The target was a metalloendopeptidase from Euacanthomorphacea, with the sequence: MVSLLLMLLLGLCNAQEDHGPDNETSEGHSDEDISTTILRMNNGSTDFLLEGDMIIPTTRNAMKCYSQKYSCLWPKSANGKVEIPFIIKSSYTNNERSTILRAMRDIESKTCIRYIPYTSQRGYLTIEPRFGCATIFGYVGSKQVLSLMKNGCVVHGIVQHELLHVLGFHHEHNRSDRDQYIRINWENIQDHAISNFQKRDTNNLDTRYDYSSVTHYGRTSFGKQSAETITPIPDSSTVIGQRKGLSKTDIVKINRLYKCRR

The starting binder was a nanobody, numbered here sequentially along its chain: QVQLQESGGGLVQAGGSLRLSCAKSGRTFFIEAMGWFRQAPGKEREFVAAIDWDGGSTNYADSVKGRFTILRDKGMNTAYLQMNSLEPEDTAVYYCAASFVESFDEKRFDFWGQGTQVTVSS

Nothing was measured experimentally; all structures and binding effects were computational predictions.

Swapping in F29L left the nanobody a weaker predicted binder than the starting design, which served as the first template. Phe29, in CDR1, had rested against the target's Phe131 while its backbone formed hydrogen bonds with target residues Asp47 and Arg130. The leucine variant could not be placed reliably on the target. Leucine is hydrophobic but lacks a flat ring, so the loss suggested that an aromatic face mattered here.

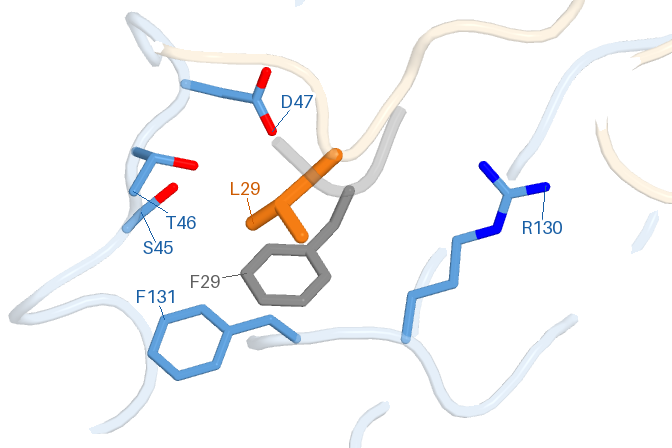
The F29L site, with the old side chain in gray, the new one in orange, and target residues including Asp47, Arg130 and Phe131 in blue. The close-ups each come from a single predicted structure, whose polar contacts are dashed; the text follows the consensus of the predictions, so the two can differ.

Where I31W was made, the binder's predicted affinity slipped. Ile31 of CDR1 had only grazed the target's Arg130, and the tryptophan variant had no dependable binding geometry. So small a contact did not explain the loss, although the bulky indole may have disturbed the loop.

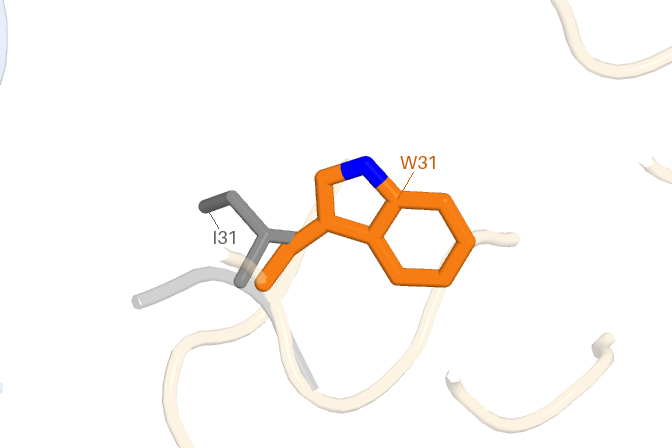
The I31W variant laid onto the template's pose, with no target residue near enough to be drawn.

With G26T, F30Y and E32Q together in CDR1, the modelled interface was worse than the template's. In the template, Gly26 had brushed the target's Thr46, Phe30 had sat against a target patch of Ile55, Ala134, Thr135, Val145 and Ser147, and Glu32 had formed salt bridges with the target's Arg130 and Lys143. The variant gave no convincing complex. Because it restricted a flexible backbone, added a hydroxyl and removed a charge all at once, no single mutation could be blamed.

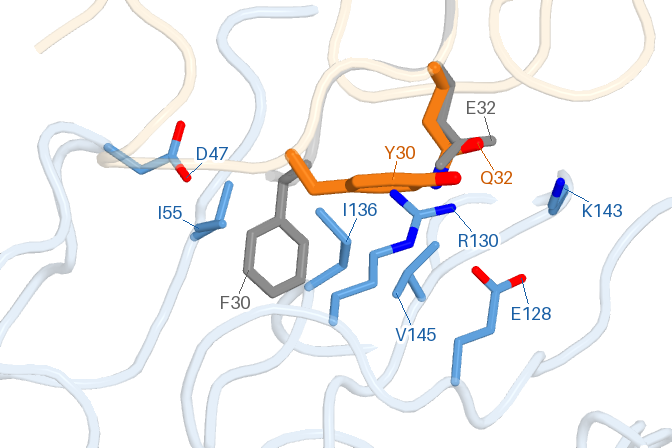
F30Y and E32Q laid onto the template's pose, near target residues including Ile55, Arg130, Lys143 and Val145.

When binding was computed for the D110Q variant, the result was a loss relative to the template. Asp110, in CDR3, had formed hydrogen bonds with both the backbone and the side chain of the target's Thr58. With glutamine, the binder's placement became uncertain. The longer, neutral amide probably could not reproduce the bonds made by a short carboxylate.

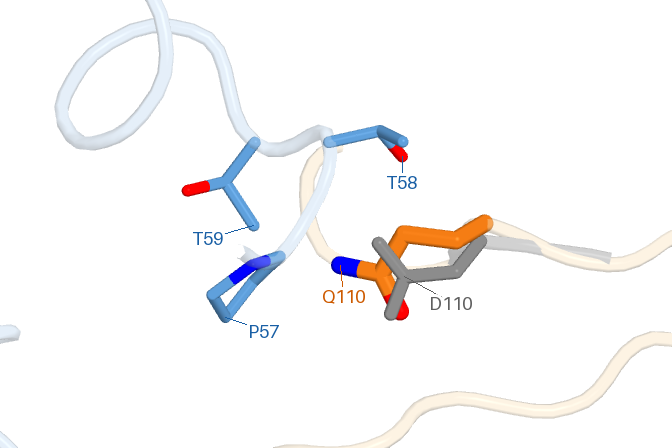
D110Q laid onto the template's pose beside the target's Pro57, Thr58 and Thr59.

Bearing the F30H mutation, the binder was predicted to hold the target less strongly. No trustworthy arrangement replaced the one in which this CDR1 phenylalanine had covered the patch around the target's Ile55, Ala134 and Val145. Histidine kept a ring but made it smaller and more polar, which likely suited that largely nonpolar surface poorly.

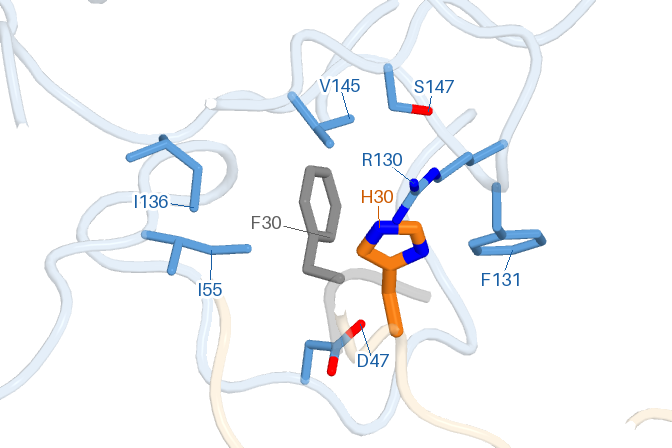
F30H laid onto the template's pose, among target residues including Ile55, Phe131, Val145 and Ser147.

Carrying F100W, the binder was expected to bind worse than the template. Phe100 of CDR3 had lain against the target's Ile55 and Pro57, whereas the variant found no well-defined position. Tryptophan is also aromatic, so the difficulty may have been the size or shape of its fused rings.

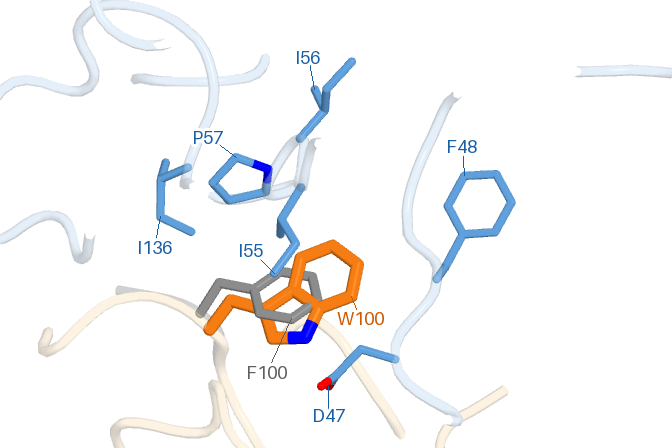
The F100W site, with target residues including Phe48, Ile55, Pro57 and Ile136.

Swapping in E102R made the nanobody a weaker binder in the prediction, and the starting design remained the template. Glu102, in CDR3, had been in marginal contact with the target's Lys143, and the arginine variant could not be positioned with confidence. Putting a positive charge near that lysine plausibly introduced repulsion.

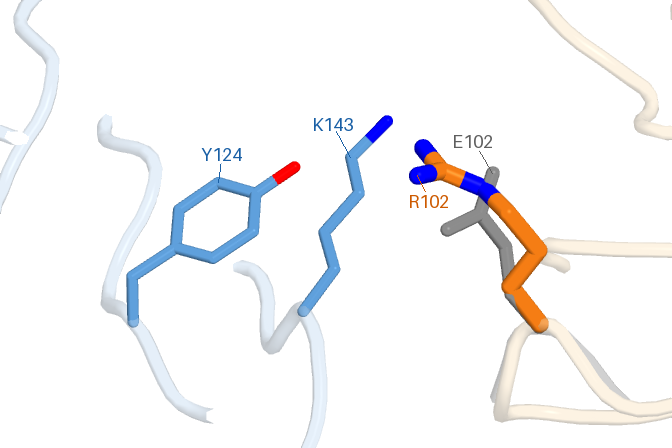
E102R laid onto the template's pose near the target's Tyr124 and Lys143.

Where E32L was made, computed affinity climbed. Glu32 of CDR1 had formed salt bridges with the target's Arg130 and Lys143; leucine instead packed against that lysine and the target's Val145. Salt bridges must repay the cost of stripping water from their charges, and a nonpolar side chain may have been a better match for valine and the hydrocarbon stem of lysine.

Other contacts shifted too. The binder's Asp54 gained a salt bridge with target Arg130, and its Val101 settled against target Pro57. Its Arg27 lost a backbone-to-backbone hydrogen bond with target Thr46 but gained a bond to the backbone of target Gly44. The E32L variant became the template.

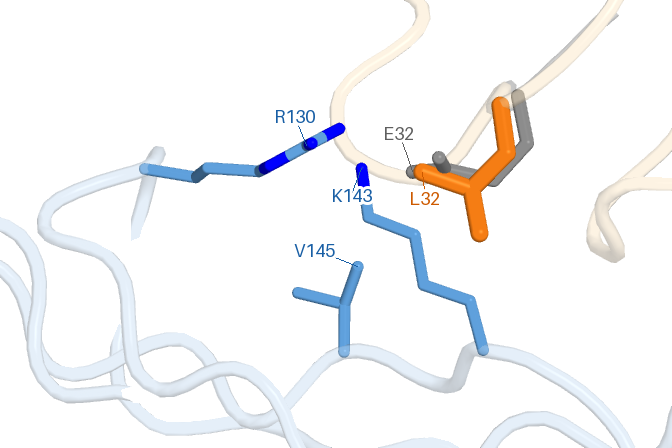
The E32L site, with the target's Arg130, Lys143 and Val145.

With V101Y, the predicted interface was far worse than that of the new template. Val101 of CDR3 had fitted against the target's Pro57 and Val140, and no reliable complex emerged with tyrosine. A site that accommodated a compact, branched side chain probably had too little room for a phenol ring.

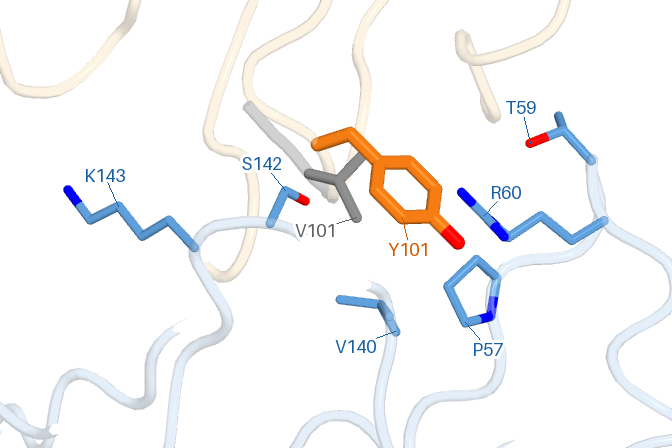
The V101Y site, with target residues including Pro57, Thr59, Val140 and Lys143.

Binding was next modelled for the F100M variant, and the result was a large loss. The binder's Phe100 had offered a rigid ring to the target's Ile55 and Pro57; with flexible methionine, the mode of binding was unresolved. Taken with F100W, this suggested that hydrophobicity alone was insufficient and that the site preferred a ring of about phenylalanine's size.

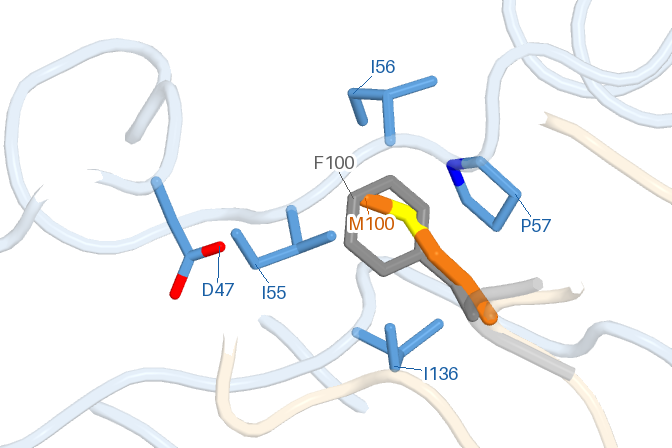
The F100M site, with target residues including Ile55, Pro57 and Ile136.

Bearing K107R, the binder held the target with essentially unchanged predicted strength. Lys107 of CDR3 had only skimmed the target's Thr58 and Thr59, while arginine lay near the like-charged target residue Arg60. Exchanging one positive side chain for another at this lightly engaged position apparently mattered little, and the mutation was not kept.

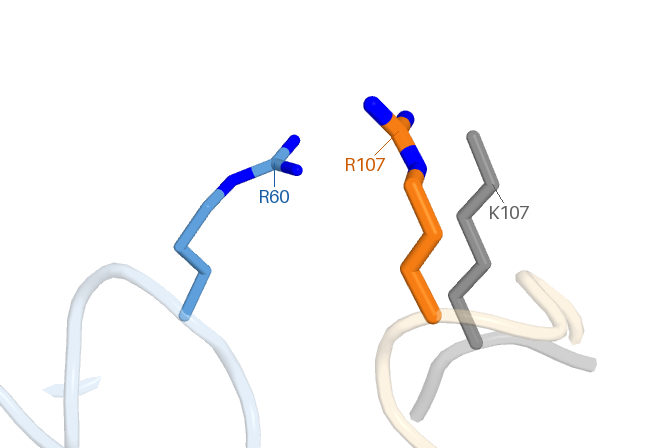
The K107R site, with the target's Arg60.

Carrying R27N, the binder was predicted to bind better than the template. Arg27 of CDR1 had formed hydrogen bonds with the target's Gly44 and Thr46 and leaned on its Phe131. Asparagine gave up these contacts and lay against the target's Thr46 and Phe48. A short, neutral side chain may have fitted this stretch more easily, with less flexibility to lose on binding. R27N joined E32L in the template.

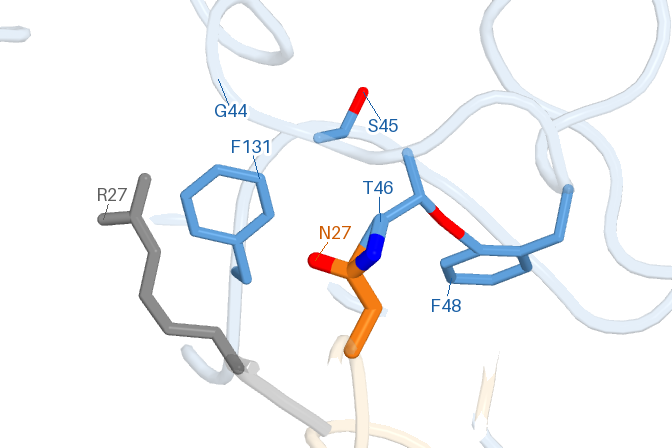
The R27N site, with the target's Gly44, Ser45, Thr46, Phe48 and Phe131.

Swapping in I31V left a weaker predicted binder. Valine, like isoleucine, made only glancing contact with the target's Arg130, but in CDR3 the binder's Phe100 lost its packing against target Pro57. Since both a larger and a smaller residue had now fared worse, Ile31 may have helped to shape the binding loops, although its own target contact offered no explanation.

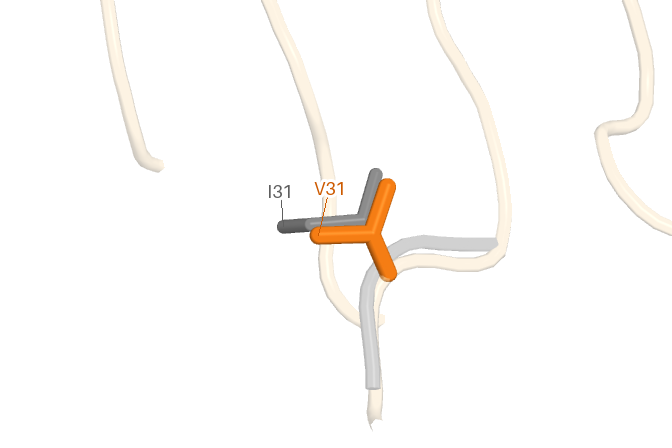
The I31V site, with no target residue close enough to be drawn.

Where D110H was made, modelled affinity fell. The binder's Asp110 had rested on the target's Pro57 and formed a hydrogen bond with the backbone of its Thr58. Histidine touched both residues but lacked the bond, and the binder's Phe100 again lost its packing on target Pro57. As with glutamine, the result pointed to a need for aspartate's particular hydrogen-bonding geometry.

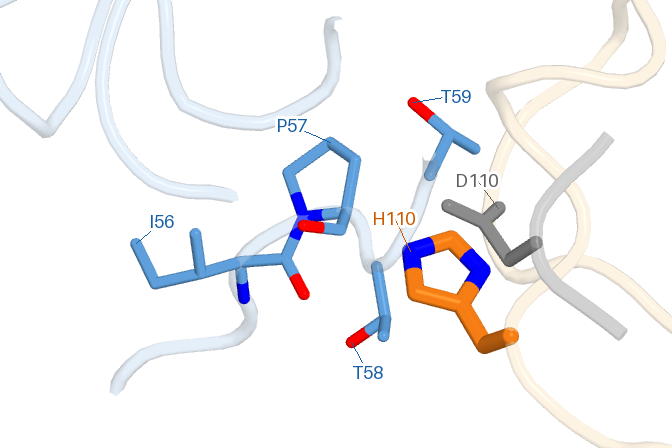
The D110H site, with the target's Ile56, Pro57, Thr58 and Thr59.

When E102R was tried again, now alongside E32L and R27N, the computed interface was far worse than the template's. The binder's Glu102 had by this stage packed against the target's Lys143, and the arginine variant once more lacked a credible bound structure. The closer approach to the lysine may have made charge reversal more costly.

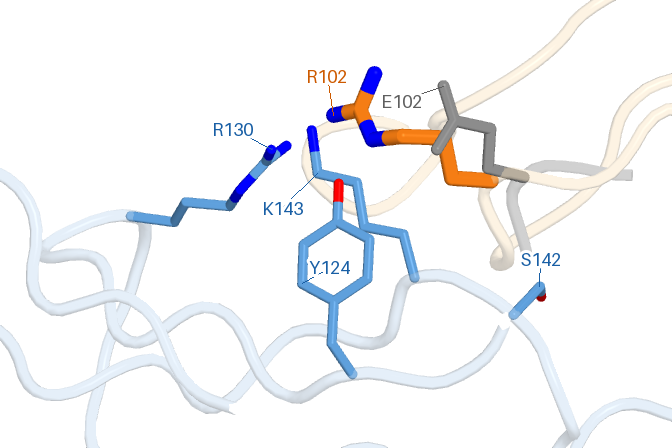
E102R laid onto the template's pose, with the target's Tyr124, Arg130, Ser142 and Lys143.

Binding was then computed for a variant combining F29W, F100Y and E102S, and the result was a gain over the template. In CDR1, Trp29 kept the backbone hydrogen bond to target Arg130 and the contact with target Phe131, and added packing against the target's Phe48 and Arg130. In CDR3, Tyr100 still lay on the target's Ile55 and Pro57 but exchanged its Phe48 for Ile136. Ser102 only brushed the target's Ser142 and Lys143, where glutamate had packed against the lysine.

A broader aromatic surface at binder position 29 and a retained six-membered ring at 100 were both consistent with earlier results, but the gain could not be assigned to any one mutation. All three entered the template.

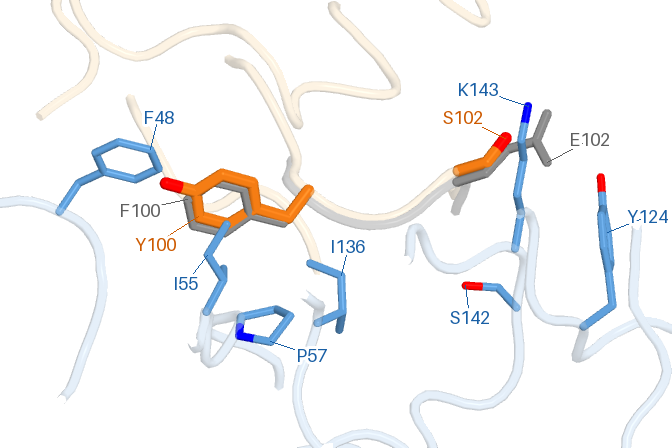
F100Y and E102S, with target residues including Ile55, Pro57, Ile136, Ser142 and Lys143.

Bearing S102Y, the binder was predicted to bind more strongly, and the mutation was kept. Serine had made slight contact with the target's Ser142 and Lys143, whereas tyrosine made no persistent contact with the target. Elsewhere, the binder's Lys107 no longer lay near the target's Arg60. Relief of that repulsion may have helped, but the tyrosine's own contacts did not account for the gain.

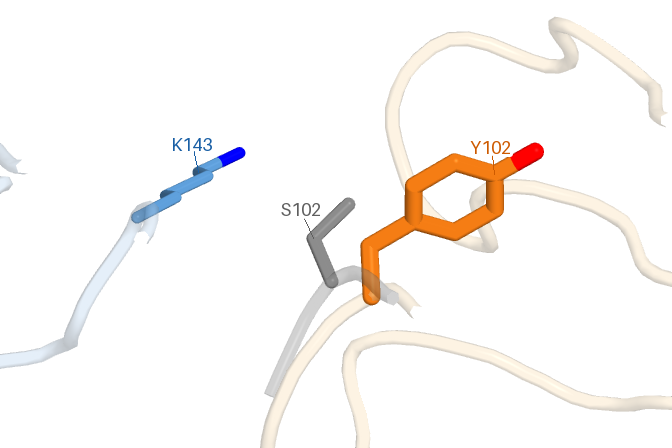
The S102Y site, with the target's Lys143.

This last variant was the best overall, with a confidently modelled interface and far better predicted binding than the starting design. It carried R27N, F29W, E32L, F100Y and E102Y, giving the sequence: QVQLQESGGGLVQAGGSLRLSCAKSGNTWFILAMGWFRQAPGKEREFVAAIDWDGGSTNYADSVKGRFTILRDKGMNTAYLQMNSLEPEDTAVYYCAASYVYSFDEKRFDFWGQGTQVTVSS

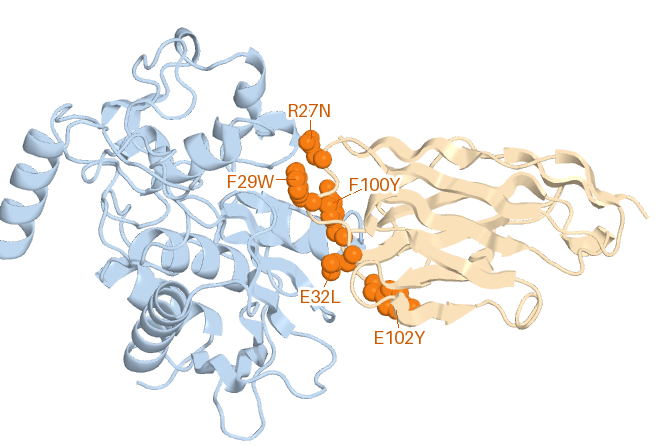
The whole final complex, with the target in pale blue, the binder in pale orange, and side chains that differ from the start as orange spheres.

The predictions favored a binder that met this target with aromatic and aliphatic side chains, supported by a few specific polar contacts. In CDR1, Phe30 covered the target's Phe48, Ile55, Phe131, Ala134, Val145 and Ser147, and an aromatic residue at 29 lay on target Phe131 while its backbone bonded to target Arg130. Leucine was preferred to glutamate at binder position 32, against the target's Lys143 and Val145. Asparagine was preferred to arginine at 27, where it ended up bonded to target Ser45 and packed against target Phe48. In CDR2, Asp54 paired with the target's Arg130 and Lys143 despite lying near its Glu128, although this position was never varied.

In CDR3, the predictions favored phenylalanine or tyrosine at 100 against the target's Ile55 and Pro57, compact valine at 101 against its Val140, and aspartate at 110 for hydrogen bonds to its Thr58. The binder's Arg108, also never varied, contacted target Thr59 and the backbone of target Val140. Tyrosine fared best at binder position 102 without a lasting contact of its own. The changes to avoid in the binder, on the same computed evidence, were leucine at 29, a more polar ring such as histidine at 30, tryptophan or valine in place of Ile31, tryptophan or methionine at 100, a bulky ring at 101, glutamine or histidine at 110, and a positively charged arginine at 102 beside the target's Lys143.